The target is a bacterial C4-type zinc ribbon domain-containing protein.

Target sequence: MIQPQTELLVALNHLELMIHEATDEAPKLKAMGFKIDGLEQLQKAQADLEKQLEPAILKQYHRLRQRNGRPVVPVINGNCCGCYIKIPTAQASDAQKNQTLATCGNCGRFLYWPSE

Starting nanobody, numbered sequentially like the target: QVQLVESGGGLVQAGGSLRLSCTASGRTSILNSMAWFRQAPGKERDRVSAIDLGDGSTWYHDSVKGRFTISRDNAKNTVYLQMNSLKPEDTAVYYCAAGVQGMIYTDDDYDYWGQGTQVTVSS

Backbone model:
Amino acid sequence: MIQPQTELLVALNHLELMIHEATDEAPKLKAMGFKIDGLEQLQKAQADLEKQLEPAILKQYHRLRQRNGRPVVPVINGNCCGCYIKIPTAQASDAQKNQTLATCGNCGRFLYWPSE
Amino acid sequence: QVQLVESGGGLVQAGGSLRLSCTASGRTSILNSMAWFRQAPGKERDRVSAIDLGDGSTWYHDSVKGRFTISRDNAKNTVYLQMNSLKPEDTAVYYCAAGVQGMIYTDDDYDYWGQGTQVTVSS
């Protein structure tokens, strides 16, 4: 099972990527005939997600985003996909069993384990 | 929301020992580090010791190395500071702090703080 705050962080990260595409690529997409109708809805969803995050977690998310650009990353084959160090198996076990919020000891990014 | 409550402070003679406890309650599953700070009258608040809740690594200020030991009990969401060979210079209000980042990435800007407990070491 995934920690609820981690779940919100993954969703927020995806939403910010969608907002980035809608804002920076809007002229190109519009010229190609695509409609960009959902930006206001995406920004509203972002605000709603940020309200559900602990303020301390949101602060750290934004700090990481500014610093590294990838604040939330998966653990694949035991490795942090942000900096590629091995994540201790005890930390992985604790996050799964106790639904603890996990961060990488080397790069500080938030970690999640994709569905088993 | 996370709340931290310290206990175990008091008056002790030089050379004596005290054990401080800090119990976290609320949304404690988001915590990745905890630390003890102290503030003596007229001085700035300084980090005394810290522990990473993920990998268990610890850090100690040079002034307390060999005398103080930080530890934790995950079943109770409690961290301890065992203070041995106490000196009058250790007299301070001791604060528990907790953060959502691991110990290495938590500067002295911790996210949650307790109210403090007084430790007084008499000569």
């Amino acid at each position: 099972m995934i920690q609820p705050q981690t779940e919100l962080l993954v969703a927020l990260n995806h939403l910010e990527l969608m907002i980035h595409e809608a804002t920076d690529e809007a002229p190109k997409l519009k010229a190609m005939g695509f409609k960009i109708d959902g930006l206001e809805q995406l920004q509203k969803a972002q605000a709603d997600l940020e309200k559900q995050l602990e303020p301390a977690i949101l602060k750290q998310y934004h700090r990481l985003r500014q610093r590294n650009g990838r604040p939330v990353v998966p653990v694949i084959n035991g490795n942090c996909c942000g900096c590629y160090i091995k994540i201790p198996t005890a930390q992985a076990s604790d996050a799964q069993k106790n639904q603890t919020l996990a961060t990488c000891g080397n790069c500080g990014r938030f970690l999640y384990w994709p569905s088993e | 929301q996370v709340q931290l409550v310290e206990s175990g402070g008091g008056l002790v003679q030089a050379g004596g020992s005290l054990r401080l406890s800090c119990t976290a309650s609320g949304r404690t599953s988001i915590l990745n580090s905890m630390a003890w700070f102290r503030q003596a009258p007229g001085k700035e608040r300084d980090r005394v010791s810290a522990i990473d809740l993920g990998d268990g690594s610890t850090w100690y200020h040079d002034s307390v190395k060999g005398r103080f030991t930080i530890s934790r009990d995950n079943a109770k969401n409690t961290v301890y500071l065992q203070m041995n060979s106490l000196k009058p210079e250790d007299t301070a209000v001791y604060y528990c702090a907790a953060g959502v980042q691991g110990m290495i990435y938590t500067d002295d800007d911790y996210d949650y703080w307790g109210q403090g407990t007084q430790v007084t070491v008499s000569s």

The structures and binding effects described here may be plausible, but all are computed, not measured.

## Variant 1: Y105R

Problem: In the binder's CDR3, Y105 packs against target N106, C107 and G108 and hydrogen-bonds to the backbone there. What does Y105R do?

Solution: Predicted binding is about the same, and the starting design stays. Arginine gives up these contacts and sits near the like charge of target R67, while binder D111 loses its salt bridge to target K59. The contacts do not explain this tolerance.

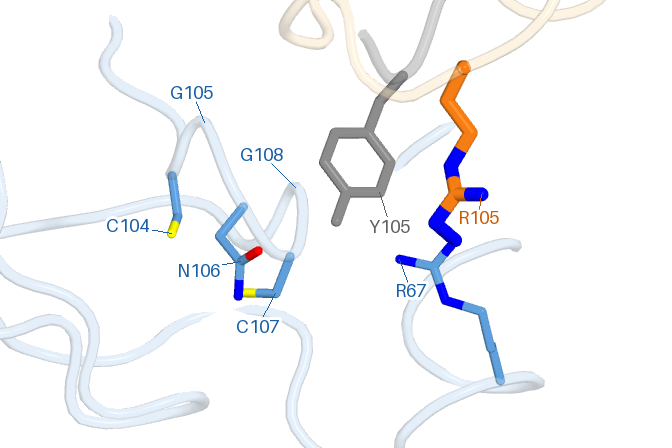
Y105R near target R67 and C104 to G108, with the old side chain gray, the new one orange and target residues blue. These views use one predicted model apiece and draw its polar contacts as dashes; the text follows the consensus of the predictions, so the two can differ.

## Variant 2: D111G

Problem: CDR3 residue D111 rests on target A56 and forms a salt bridge with K59. How does D111G fare?

Solution: It is predicted to impair binding and is dropped. No reliable pose emerges, but glycine probably costs both packing and charge pairing against this helix.

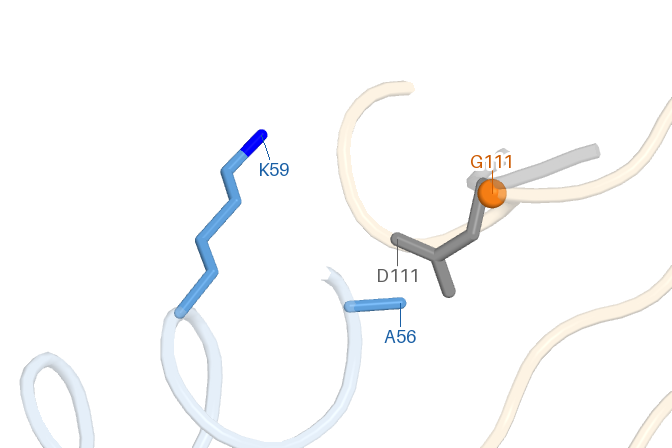
D111G with target A56 and K59.

## Variant 3: N32G and Y112W

Problem: N32 in CDR1 hydrogen-bonds to the backbone of target L101, while Y112 in CDR3 hydrogen-bonds to target E54 and packs on A56. What follows from N32G with Y112W?

Solution: The pair is expected to reduce affinity and is discarded. The pose is uncertain, and either the missing amide or the larger ring could be responsible.

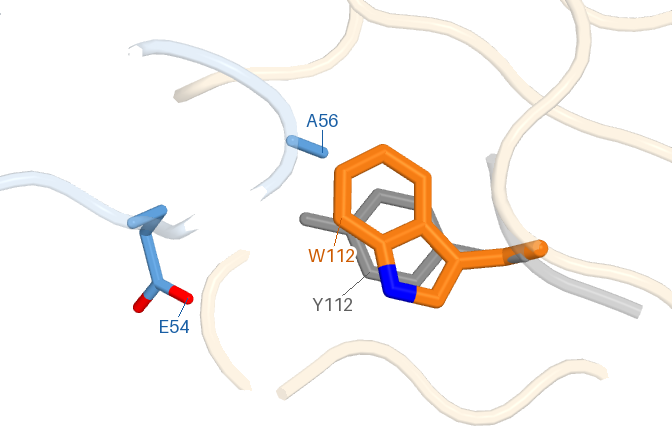
Y112W with target E54 and A56.

## Variant 4: Y105I

Problem: Binder Y105 lies against the target's N106 to G108 loop. What happens with Y105I?

Solution: This variant is predicted to bind more weakly, with no dependable pose, so tyrosine stays. Since arginine is tolerated, isoleucine's branched, nonpolar shape may matter more than the lost tyrosine contacts.

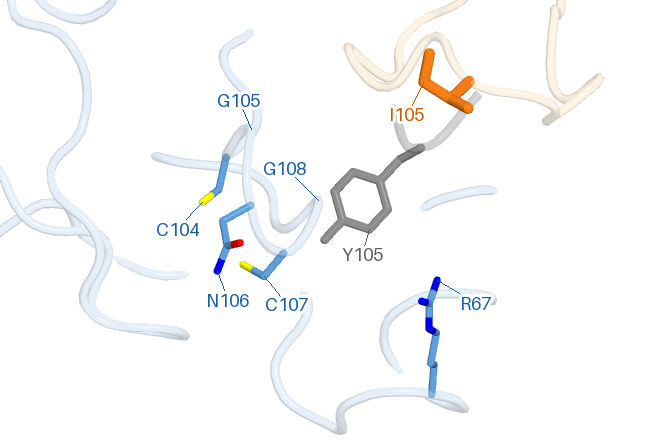
Y105I with target R67 and C104 to G108.

## Variant 5: Q101W and Y105G

Problem: In CDR3, Q101 packs against and hydrogen-bonds to target Q60, and Y105 touches target N106 to G108. What do Q101W and Y105G do together?

Solution: They bring a predicted loss and are not kept. The binder cannot be placed with confidence. Tryptophan might crowd the helix, or glycine might loosen CDR3.

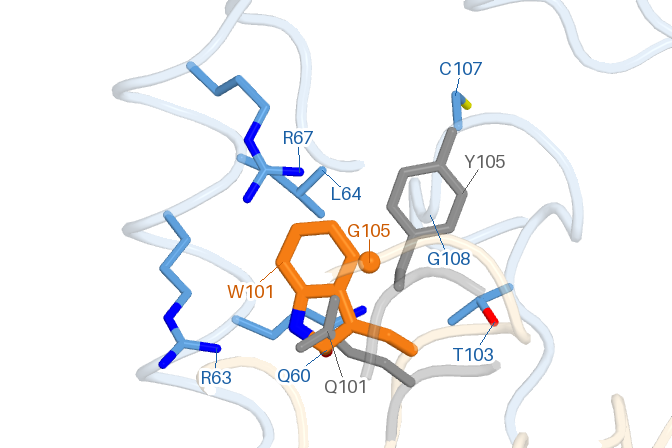
Q101W and Y105G with target Q60, R63, R67, C107 and G108.

## Variant 6: Y105D

Problem: Y105D puts a short acid in place of the ring contacting target N106 to G108. What is the effect?

Solution: Expected affinity hardly changes, and the starting design remains the best design so far. Aspartate makes no stable contact and the pose shifts. Binder R27 gains packing on target L101 and binder N32 a hydrogen bond to target T103, while binder S29 loses its bond to target Q3. Such trades may offset the missing ring.

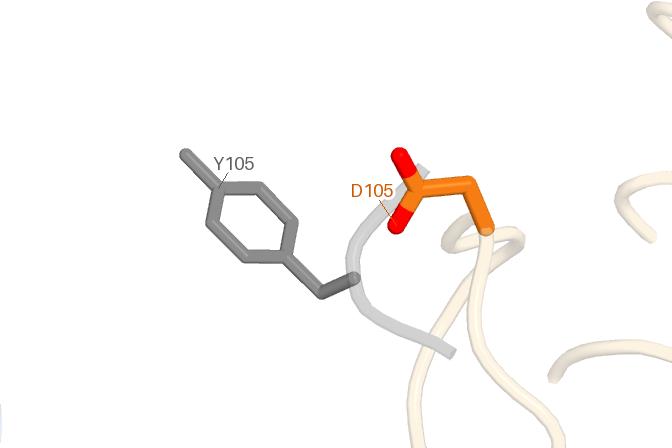
Close-up of Y105D in the binder.

## Variant 7: N32L and V100R

Problem: Binder N32 bonds to the backbone of target L101, and V100 in CDR3 packs on target A56 and I57. How does N32L with V100R compare?

Solution: Weaker binding is predicted, without a trustworthy pose, and both are dropped. Leucine's side chain cannot hydrogen-bond, and arginine brings charge to a nonpolar patch, so either could be the cause.

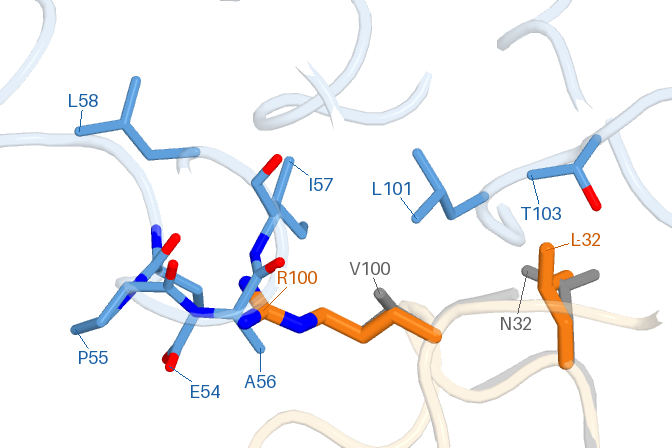
V100R and N32L with target A56, I57, L101 and T103.

## Variant 8: S29D and Y112E

Problem: S29 in CDR1 hydrogen-bonds to target Q3, packs on T100 and pairs backbones with L101. Binder Y112 contacts target E54 and A56. What do S29D and Y112E do?

Solution: Together they are expected to reduce affinity and are set aside. The pose is unresolved. Glutamate might repel target E54, though aspartate could also contribute.

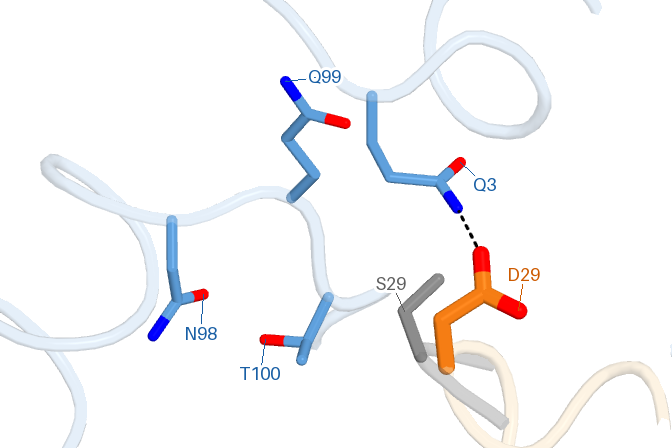
S29D with target Q3, N98, Q99 and T100.

## Variant 9: S29P

Problem: Binder S29 uses its side chain at target Q3 and its backbone at target L101. What does S29P change?

Solution: The result is a predicted loss with no convincing pose, so serine stays. Proline lacks a hydroxyl and a backbone NH and restricts the loop, which probably disrupts this hydrogen bonding.

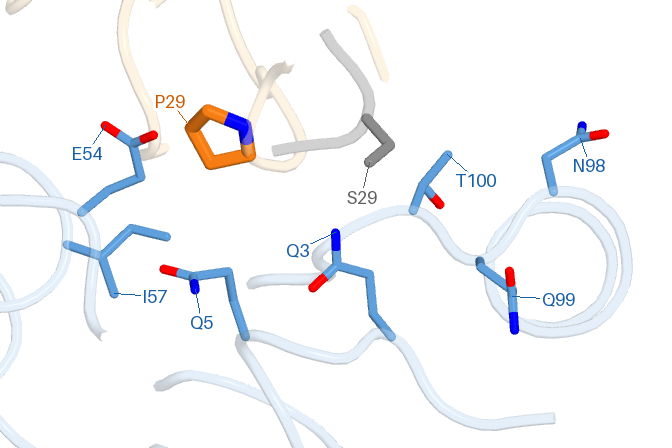
S29P with target Q3, N98, Q99 and T100.

## Variant 10: D107Q

Problem: CDR3 residue D107 has no consistent target contact. What happens with D107Q?

Solution: It is predicted to impair binding and is not kept. The pose is uncertain and no lost contact explains the result, but attraction to nearby target R63 may matter.

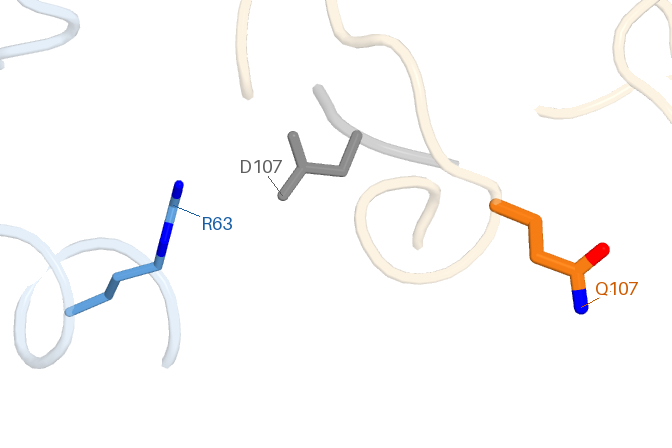
D107Q with target R63.

## Variant 11: S29N and G102A

Problem: Binder S29 contacts target Q3, T100 and L101, while G102 in CDR3 only grazes target T103. How does S29N with G102A fare?

Solution: The pair is predicted to improve binding and becomes the best design so far. N29 keeps serine's contacts, packs on target Q99 and hydrogen-bonds to the backbone of target N98 and Q99. A102 still only grazes T103, and binder Y105 loses its hydrogen bonds to the target. The amide's longer reach may help, as may alanine stiffening CDR3, but their effects cannot be separated.

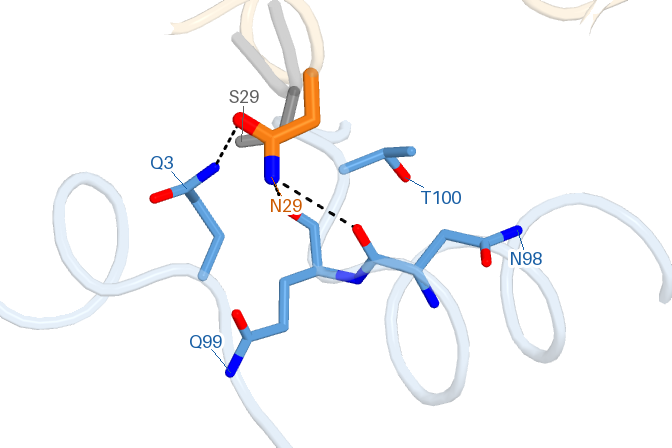
S29N with target Q3, N98, Q99 and T100.

## Variant 12: Q101S

Problem: Binder Q101 hydrogen-bonds to and packs against target Q60. What does Q101S do?

Solution: It is expected to enhance affinity and is carried forward. Serine keeps the packing without the hydrogen bond. Binder N32 now packs on target A102 and bonds to the T103 backbone, and binder V100 reaches target F110. A small polar residue may let its neighbors settle closer.

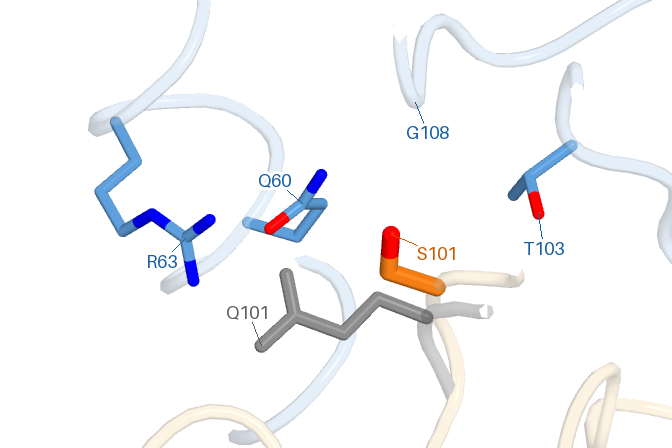
Q101S with target Q60, R63, T103 and G108.

## Variant 13: G54L

Problem: G54 in CDR2 only brushes target Q91. What follows from G54L?

Solution: A large predicted loss leaves glycine in place. No reliable pose is found. Leucine may not fit here, or the loop may need backbone angles that favor glycine.

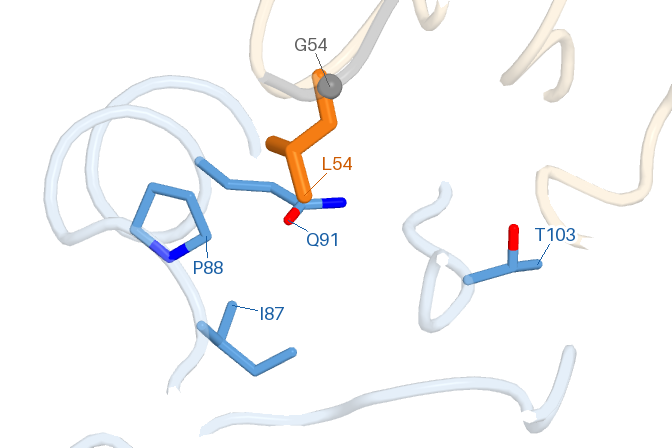
G54L with target I87, P88, Q91 and T103.

## Variant 14: Y112F

Problem: In the best design so far, binder Y112 simply packs on target A56. What is the effect of Y112F?

Solution: Predicted binding is essentially unchanged, and tyrosine is retained. Phenylalanine packs on A56 too, suggesting that the hydroxyl adds little.

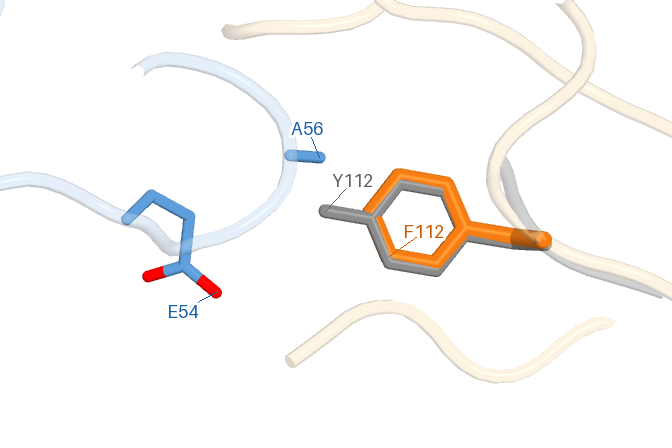
Y112F with target E54 and A56.

## Variant 15: D52N

Problem: D52 in CDR2 makes only marginal contact with target G105. How does D52N compare?

Solution: This variant is predicted to bind more tightly and becomes the best design so far. N52 remains marginal, but binder V100 gains packing on target Q60, and binder D107 and D109 form salt bridges with target R63 and K59, respectively. Framework K76 loses its bridge to target D94. Removing a poorly paired charge may let CDR3 seat better.

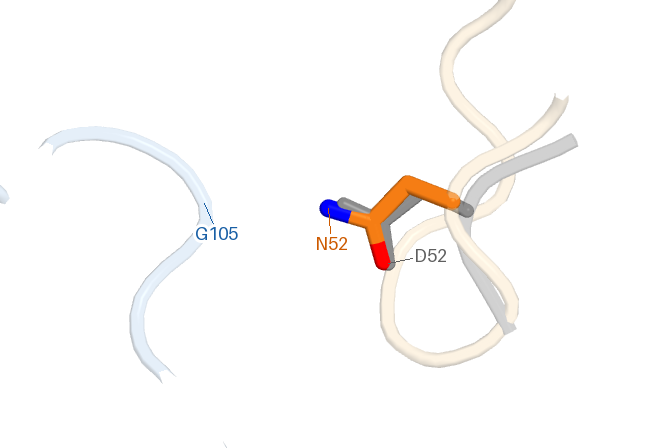
D52N with target G105.

## Variant 16: S101F

Problem: Binder S101 now lightly touches target Q60, R63 and T103. What does S101F do?

Solution: It is expected to reduce affinity, so serine stays. The ring only skims Q60 and T103, while binder V100 loses target F110 and binder D109 loses a salt bridge to target R63. Phenylalanine may displace the loop without adding useful packing.

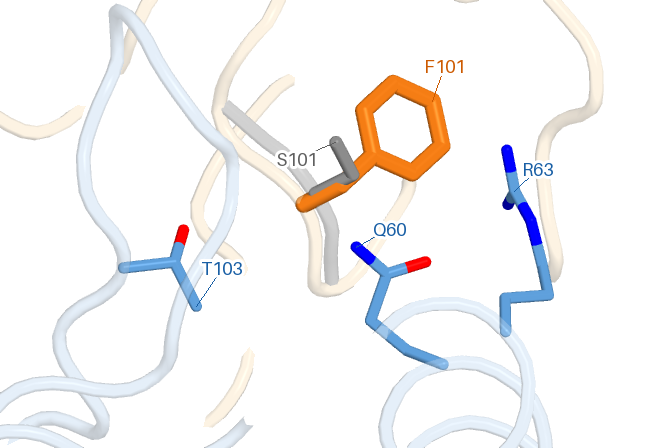
S101F with target Q60, R63 and T103.

## Variant 17: S101A

Problem: S101A removes the hydroxyl from the binder residue bordering target Q60, R63 and T103. What happens?

Solution: Binding is predicted to be much weaker, and serine stays. Alanine grazes Q60 and T103, and binder D107 loses its bridge to target R63. Small size alone seems insufficient. The hydroxyl may support the loop's shape, though the contacts do not show how.

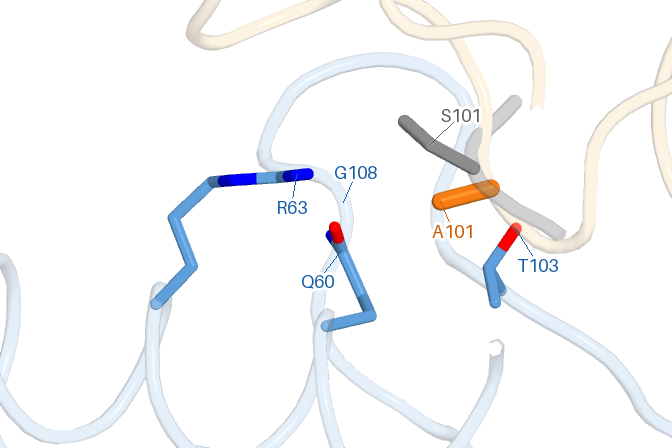
S101A with target Q60, R63, T103 and G108.

## Variant 18: N52Y and M103T

Problem: Binder N52 grazes target G105, and M103 in CDR3 packs on target N106, C107 and G108. What do N52Y and M103T do together?

Solution: They are predicted to impair binding greatly and are dropped. Y52 hydrogen-bonds to target Q91, but the new threonine only skims the loop that methionine covered. Binder V100 loses target F110, and binder D107 loses target R63. Reduced packing is a plausible cause, although tyrosine's bulk could also contribute.

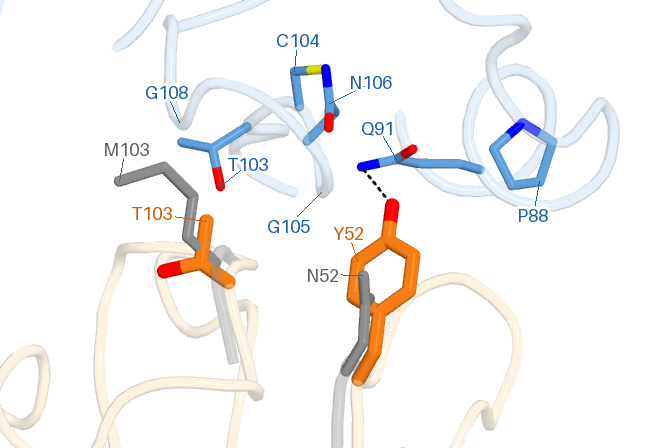
M103T and N52Y with target Q91 and C104, G105, N106 and G108.

## What the target wants

The best design overall carries S29N, D52N, Q101S and G102A. It has a confidently modelled interface and is predicted to bind far more tightly than the start.

Final sequence: QVQLVESGGGLVQAGGSLRLSCTASGRTNILNSMAWFRQAPGKERDRVSAINLGDGSTWYHDSVKGRFTISRDNAKNTVYLQMNSLKPEDTAVYYCAAGVSAMIYTDDDYDYWGQGTQVTVSS

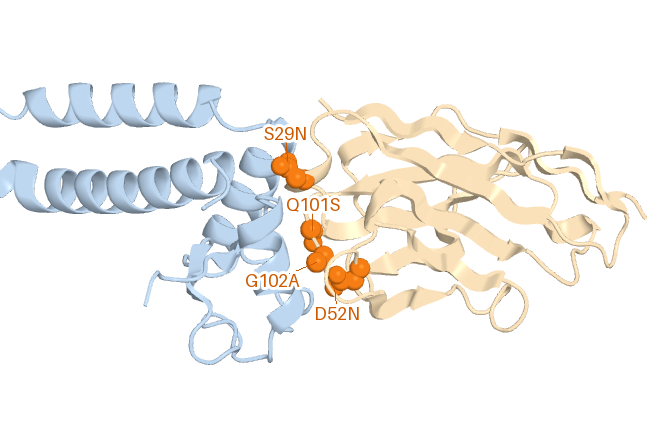
The final complex, with the target pale blue, the binder pale orange and the mutated side chains as orange spheres.

The predictions favor neutral hydrogen-bonding side chains in CDR1, with N29 and N32 engaging the target's Q99 to T103 loop. Nonpolar I30 and V100 cover target I57, with L101 and F110 beside it, while binder M103 covers target N106 to G108 and an aromatic at binder 112 rests on target A56. Charges are complementary: binder R27 meets target E54, and binder D107, D109 and D111 face the basic target residues K59 and R63.

At lightly contacting binder positions, the predictions favor asparagine at 52, glycine at 54 and serine at 101, while 105 tolerates either charge. They argue against proline at 29, leucine at 54, alanine or phenylalanine at 101, isoleucine at 105, and removing the acids at 107 or 111.